# Interface changes in a minibinder against a bacterial DNA-cytosine methyltransferase

The target was a bacterial DNA-cytosine methyltransferase.

Target sequence: MPIVSTVRRLRRDQTDAERKLWFRLRDRRLNGLKFRRQVTIGHYIADFCCESARLILELDGGQHATQQDRDAERTAALEAQGYLVLRFWNNDVLQNMDGVLESILNTLRPVPPPPHPSPLPEGEREQT

Starting binder sequence: QKSVDEILREMEEKMGEQFYRLLRYYKRNSGKPESRDGFASINFNQVVNRMGKGLKKRQAEELKRRMLERLDELQ

Modelled complex:
Amino acid sequence: MPIVSTVRRLRRDQTDAERKLWFRLRDRRLNGLKFRRQVTIGHYIADFCCESARLILELDGGQHATQQDRDAERTAALEAQGYLVLRFWNNDVLQNMDGVLESILNTLRPVPPPPHPSPLPEGEREQT
Amino acid sequence: QKSVDEILREMEEKMGEQFYRLLRYYKRNSGKPESRDGFASINFNQVVNRMGKGLKKRQAEELKRRMLERLDELQ
Repeated sequence: MPIVSTVRRLRRDQTDAERKLWFRLRDRRLNGLKFRRQVTIGHYIADFCCESARLILELDGGQHATQQDRDAERTAALEAQGYLVLRFWNNDVLQNMDGVLESILNTLRPVPPPPHPSPLPEGEREQT
Repeated sequence: QKSVDEILREMEEKMGEQFYRLLRYYKRNSGKPESRDGFASINFNQVVNRMGKGLKKRQAEELKRRMLERLDELQ
């Protein structure tokens, strides 16, 4: 097994990225949103979940040529339960945390009402 | 056979607010290095493939374009 030090580094980076992101999410630190870690949803364990927004955040090291198919099955299953899944690279969390947090907040901005003719989407969504 | 417009309307109705959240995520993150592992593009394509089942390739690309235009119209 020639690349033991690389595997240890990638696992350490995954753990570090998860810890750093959790520090920014815990205790409603990101815009008052309640996140939880390691949440069981169906047959999967999500890295982070904000239930009120039905949002899942997942971190990845990005070295998987065949990862795309497994990610597709996982995402489809989680979406079937009403969740939106956002993924970020571990290096983005480690080296551009502000960009990651801004992407999350930008994704969750309130949707303005659509132009006329309007189905009334504001009435469909309760305030938080 | 459903048209692109009908599918777009169904996506908005079915996903609600999550529809626009997905589009914002895709738009912000699609400028990262293009690869098979681009997460935002993968999520977006998976939704298009699921909701646009049976569309030909040209129609699926039109659906993607219309989804992003719908987001721009709401801002």

All structures and effects on binding described here were predicted by computation, and none was measured.

## The binder's second and third helices

Q18L/I42Q was predicted to be neutral for binding. It traded an amide for a hydrophobic side chain on helix 2 and did the reverse on helix 3. Neither this variant nor the starting design could be placed reliably on the target, and the starting design remained the current lead.

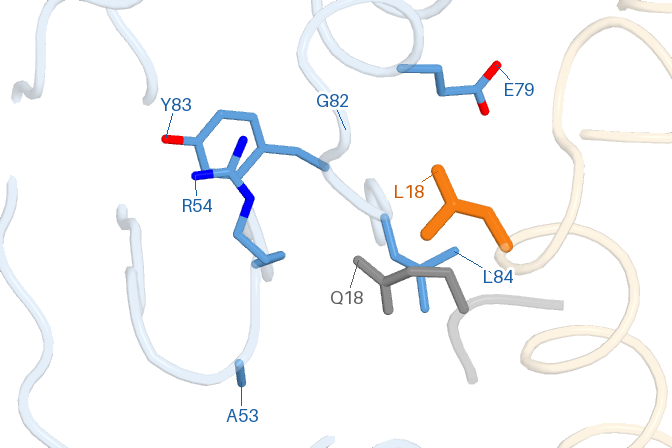
Q18L with target residues G82, Y83 and L84, showing the old side chain in gray, the new one in orange and the target's residues in blue. Here and below, any dashes link polar atoms that lie close in one sampled model; a bond that most other predictions lack is treated as absent in the text.

With Y25Q/R36K/F39L in place, the binder was predicted to underperform the current lead. The swaps removed an aromatic ring from each of helices 2 and 3 and exchanged one basic residue for another. Lost hydrophobic surface may have mattered, but there were no dependable contacts to confirm this.

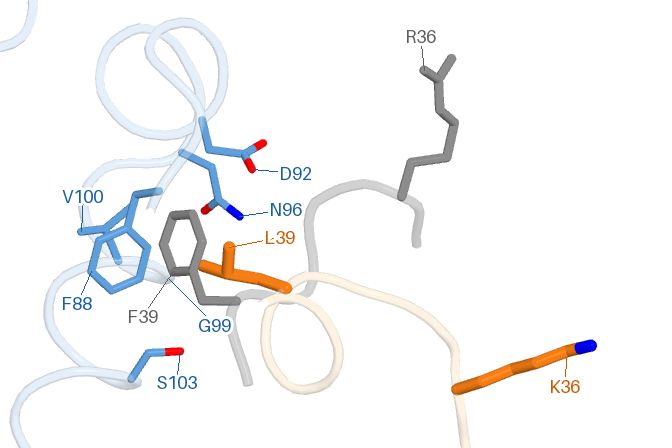
F39L and R36K with target residues F88, D92, N96 and V100, the old binder superimposed on the new pose.

The R24Y/A60L variant was expected to bind the target worse. It replaced a positive charge on helix 2 with an aromatic ring and enlarged a small residue on helix 4. Its position on the target stayed uncertain, leaving the decline unexplained.

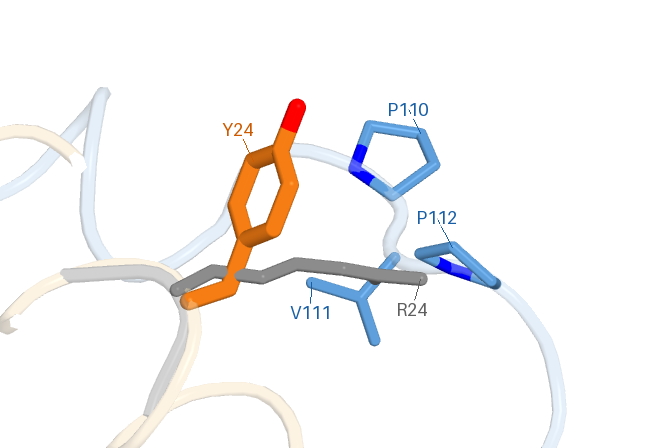
R24Y with target residues P110, V111 and P112, the old binder superimposed on the new pose.

L22I/D37A/R50T was unfavorable for predicted binding. It stripped two charges from helix 3 and introduced isoleucine and threonine, whose branching near the backbone generally suits helices less well. Again no trustworthy binding mode emerged, so the cause could not be traced.

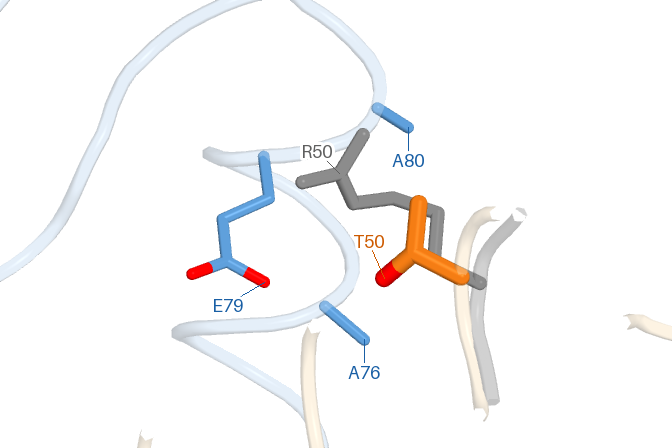
R50T with target residues A76, E79 and A80, the old binder superimposed on the new pose.

With Q18N/Y25L/R28Y in place, the binder was predicted to outbind the current lead, and all three swaps were carried forward. Helix 2 now had a well-defined place on the target. Binder N18 hydrogen-bonded to the backbone of target G82 and rested against target L84. Binder L25 lay on target L86, S103 and T107, while binder Y28 hydrogen-bonded to target E102 and leaned on target N106. A short amide plausibly suited the exposed loop backbone, and leucine the surface where strand met helix, although no swap could be credited individually.

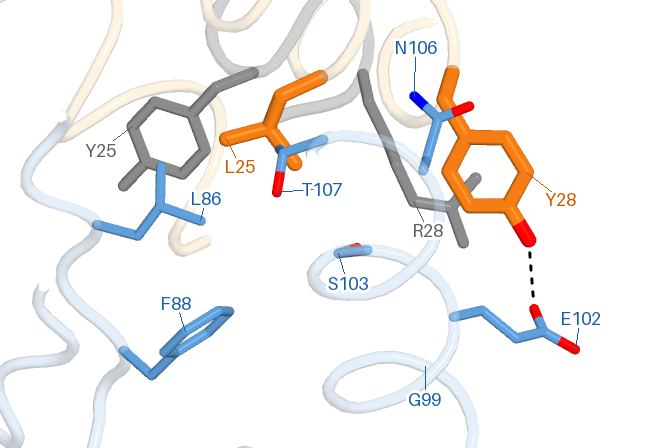
Y25L and R28Y with target residues L86, E102, S103, N106 and T107.

## The target's strands and proline-rich tail

R24Y/F39I/I42Y was strongly favorable for predicted binding, and this variant became the current lead. Binder I42 had touched target R87 and W89; tyrosine kept both and added a hydrogen bond to target D60, which an aliphatic side chain cannot make. Binder I39 covered target F88, D92, G99 and V100 as phenylalanine had, but no longer reached target S103. Binder Y24 settled against target P112, giving up arginine's hydrogen bonds to target N106, R109 and P110.

Nearby, binder N29 gained a hydrogen bond to target N106, while binder Y28 and Q46 lost theirs to target E102 and R87, respectively. The improvement despite these losses suggested that fit mattered more than the sheer number of polar contacts, though the swaps' separate contributions were unknown.

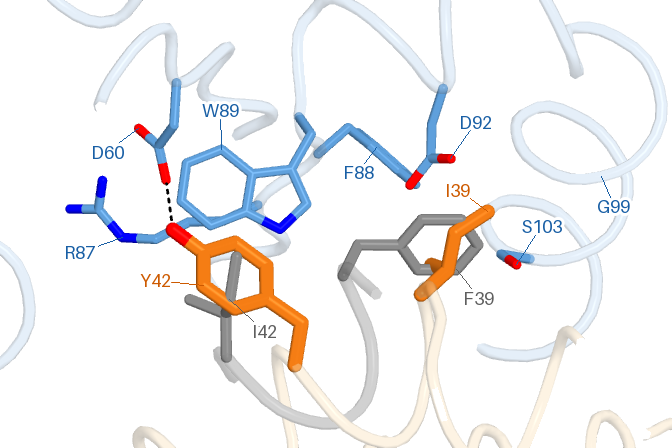
F39I and I42Y with target residues D60, R87, F88, W89 and G99.

The N18W/Y20W/N43V variant was modelled as binding far worse and lost its defined placement. Binder N18 had hydrogen-bonded to the backbone of target G82 and Y83, and binder N43 to that of target R87. Binder Y20 had lain against target V111 and P115. Valine has no polar side-chain group and tryptophan is much bulkier than asparagine, so disruption of the backbone bonds was a likely contributor.

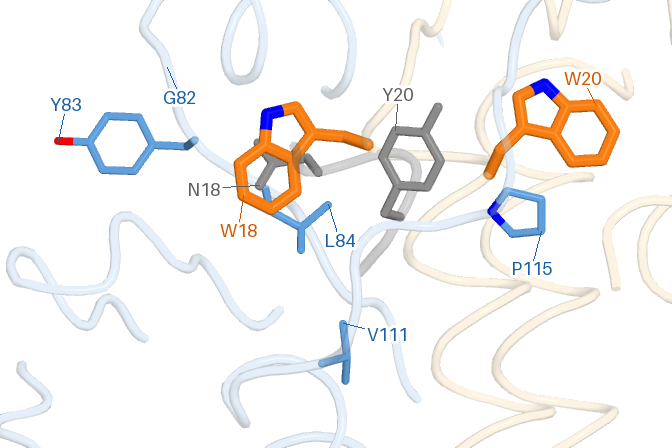
N18W and Y20W with target residues G82, Y83, L84, V111 and P115.

N18Y/N29S/I39D was highly unfavorable in the prediction, which no longer gave a reliable complex. Besides replacing the amide at binder position 18, it shortened binder N29, which had hydrogen-bonded to target S103 and N106. It also put a carboxylate where binder I39 had met target F88, V100 and the acidic D92. Burying a charge beside a like charge would probably be costly, but that swap was not tested alone.

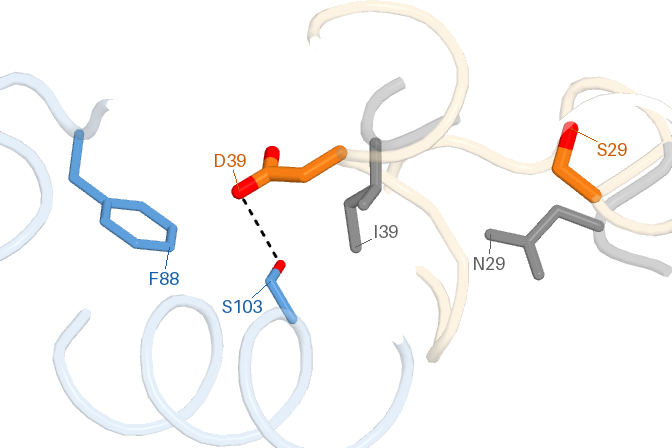
I39D and N29S with target residues F88 and S103, the old binder superimposed on the new pose.

With Y20M/I39Y/Y42W in place, the binder was predicted to fall far short of the current lead. Binder W42 still met target R87 and W89 but lost the hydrogen bond to target D60. Binder Y39 lost touch with target G99, and binder M20 with target P115, while the bond from binder N18 to target Y83 also disappeared. Larger rings on helix 3 thus seemed to fit this surface less closely.

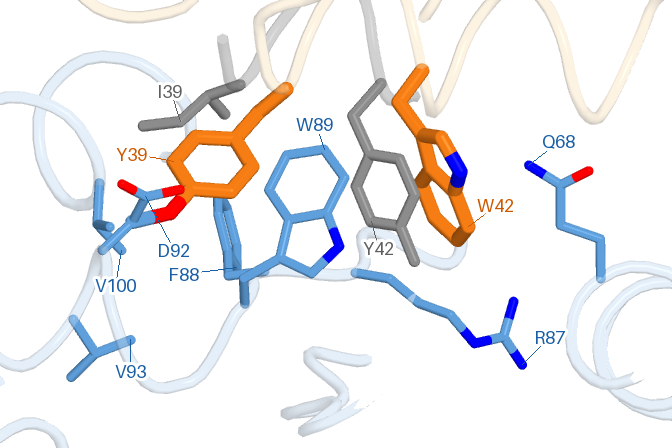
I39Y and Y42W with target residues R87, F88, W89, D92 and V100.

The R9V/Y20I/N43Y variant was expected to bind much worse, and it shifted on the target. Binder N43 had sat on target L86 and R87, whereas tyrosine hydrogen-bonded to the backbone of target S103 in the neighboring helix. Binder I20 let go of the tail, and binder N18 lost its backbone bonds. Binder position 9 made no lasting contact before or after. The shift suggested that the small amide at position 43 had helped align the binder along the strand.

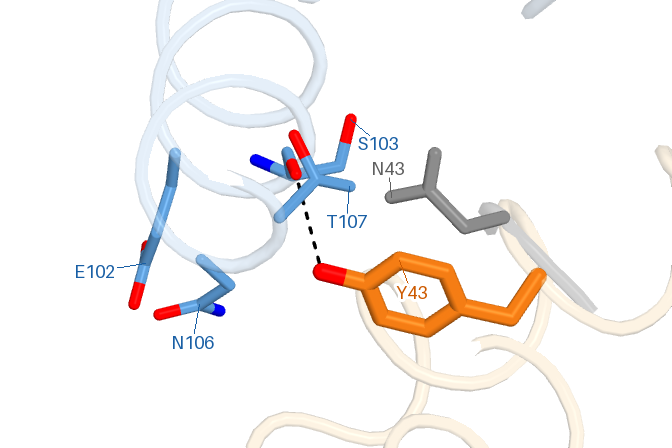
N43Y with target residues E102, S103, N106 and T107, the old binder superimposed on the new pose.

## Helix 2 and the target backbone

R21K/Y28F/Y42F was very unfavorable for computed binding, conservative though each swap was. Binder R21 had bridged the backbones of target A53 and T107; lysine kept only the contact with target L84. Binder F42 lost the hydrogen bond to target D60, and binder F28 no longer rested on target N106 and R109. A new bond from binder Y24 to target R109 did not make up the difference. Arginine's broad guanidinium group and the tyrosine hydroxyls probably mattered, in proportions that could not be separated.

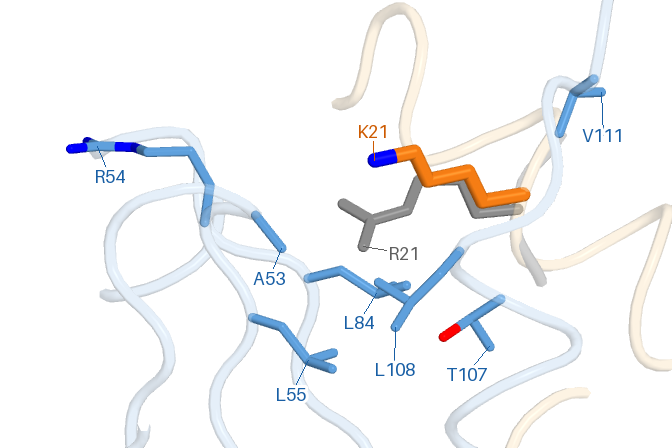
R21K with target residues A53, L84 and T107.

With E17R/R21K/R50H in place, the binder was predicted to underperform the current lead by a wide margin, and its placement became uncertain. The bridging arginine was again removed, and the charge of binder E17, beside target V111, was reversed. Binder R50 had touched target A72 and formed a salt bridge with target E79, which a shorter, mostly neutral histidine would be unlikely to preserve.

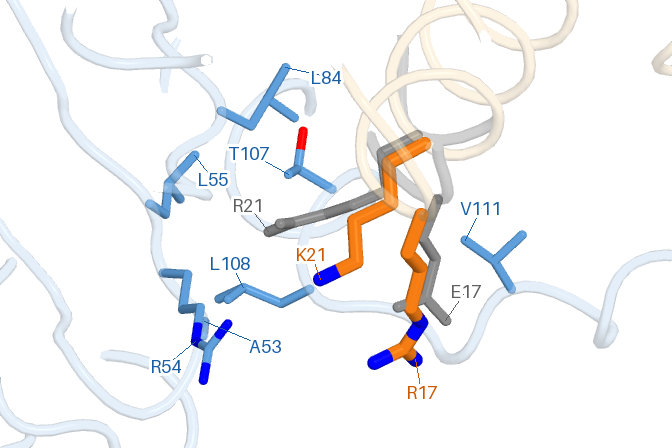
R21K and E17R with target residues A53, L84, T107 and V111.

The R21W/Y24R/N49Y variant bound far worse in the model, without a dependable orientation. Tryptophan could hardly reproduce the reach of binder R21 to target A53 and T107, and Y24R removed the ring that lay on target P112. Binder N49 had made no persistent contact. Since an earlier lead had docked with arginine at position 24, suspicion fell more on position 21, though only by inference.

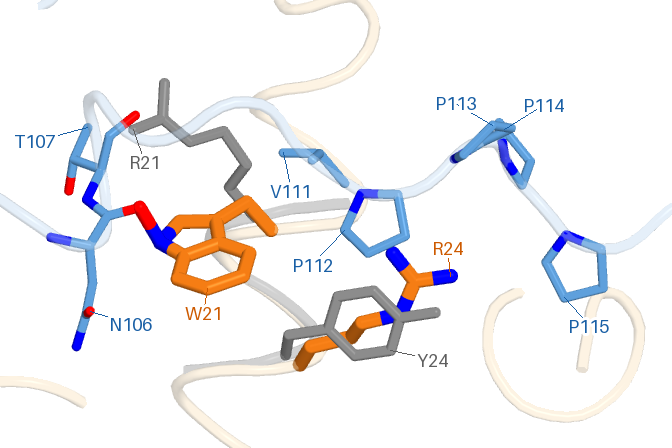
R21W and Y24R with target residues N106, T107, V111 and P112, the old binder superimposed on the new pose.

N18Q/Y28R/I39F was predicted to be strongly unfavorable for binding. These swaps restored three starting residues, and the binder again lacked a settled position. The replaced side chains had engaged the target at the G82 loop, at N106 and R109, and around F88. Phenylalanine at binder position 39 had been compatible with docking earlier, which hinted that the exact length of binder N18, the ring of binder Y28, or both were important.

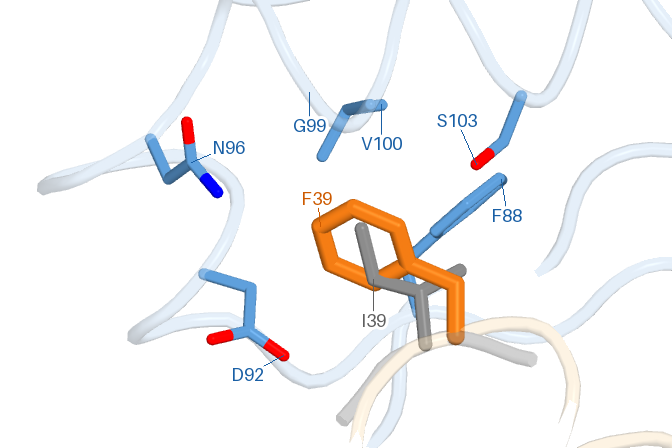
I39F with target residues F88, D92, G99, V100 and S103.

With N18V/R21S/K32Y in place, the binder was expected to trail the current lead badly, and no reliable arrangement was found. Valine could not supply the side-chain hydrogen bonds of binder N18, and serine was presumably too short to span target A53 and T107. Tyrosine also removed the charge with which binder K32, in a loop, had paired with target E102.

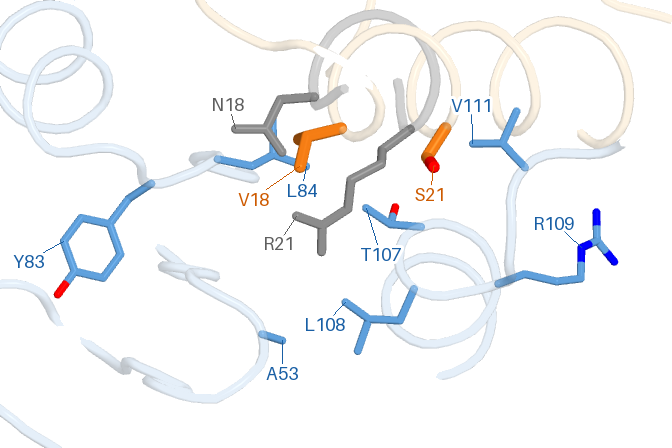
R21S and N18V with target residues A53, Y83, L84 and T107.

## Helices 3 and 4 away from the contact surface

The V47L/A60L variant was predicted to bind the target better and became the current lead. Neither position touched the target consistently, before or after. Elsewhere, binder R50 gained a contact with target T75, and binder Y42 stopped pressing against target D60 while keeping its hydrogen bond. These small changes did not explain the gain. Leucine may have improved the binder's internal packing or, in place of valine, steadied helix 3. A60L had also appeared in a poorer variant of the starting design, so its own contribution remained unclear.

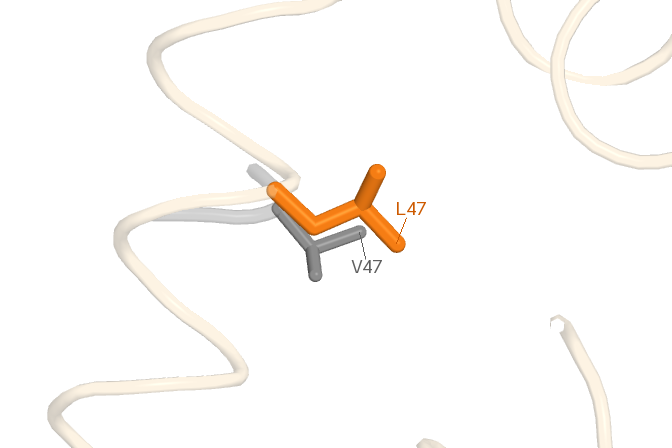
V47L, with no target residue near enough to be drawn.

## The interface as a whole

The best design overall carried Q18N/R24Y/Y25L/R28Y/F39I/I42Y/V47L/A60L. It had a confidently modelled interface and was predicted to bind far better than the starting design.

Final binder sequence: QKSVDEILREMEEKMGENFYRLLYLYKYNSGKPESRDGIASYNFNQLVNRMGKGLKKRQLEELKRRMLERLDELQ

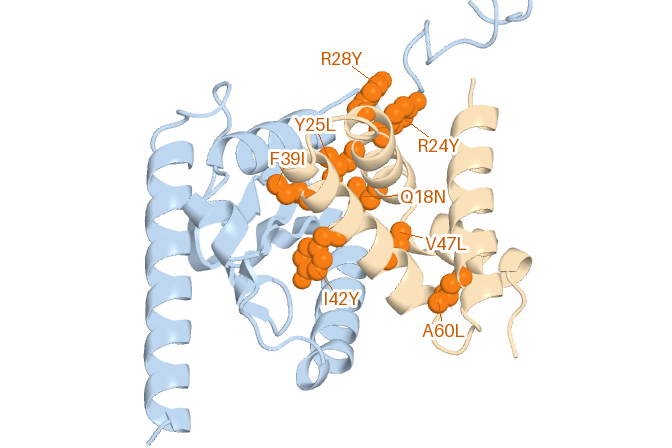
The whole final complex, with the target in pale blue, the binder in pale orange and the side chains that differ from the start as orange spheres.

The predictions favored a binder that gripped exposed target backbone with polar side chains: asparagine at binder position 18 for target G82, arginine at 21 for target A53 and T107, and asparagine at 43 for target R87. Alongside these, they favored moderately sized aliphatic residues, with leucine at binder position 25 against target S103 and T107, and isoleucine at 39 against target F88, G99 and V100. Tyrosine suited binder position 42, where it lay on target R87 and W89 and bonded to target D60, as well as positions 24 and 28, beside target P112 and R109. Binder R50 and K53 supplied positive charges for target E79 and D69, and leucines at binder positions 47 and 60 helped as a pair without steady target contact.

Because swaps always came in groups, these preferences were inferred from combinations. The predictions disfavored variants that replaced the backbone-binding residues, even with glutamine at binder position 18 or lysine at 21, as well as those that put a charge or an aromatic ring at 39, lost the hydroxyl at 42, or removed the positive charges facing the target's acidic residues.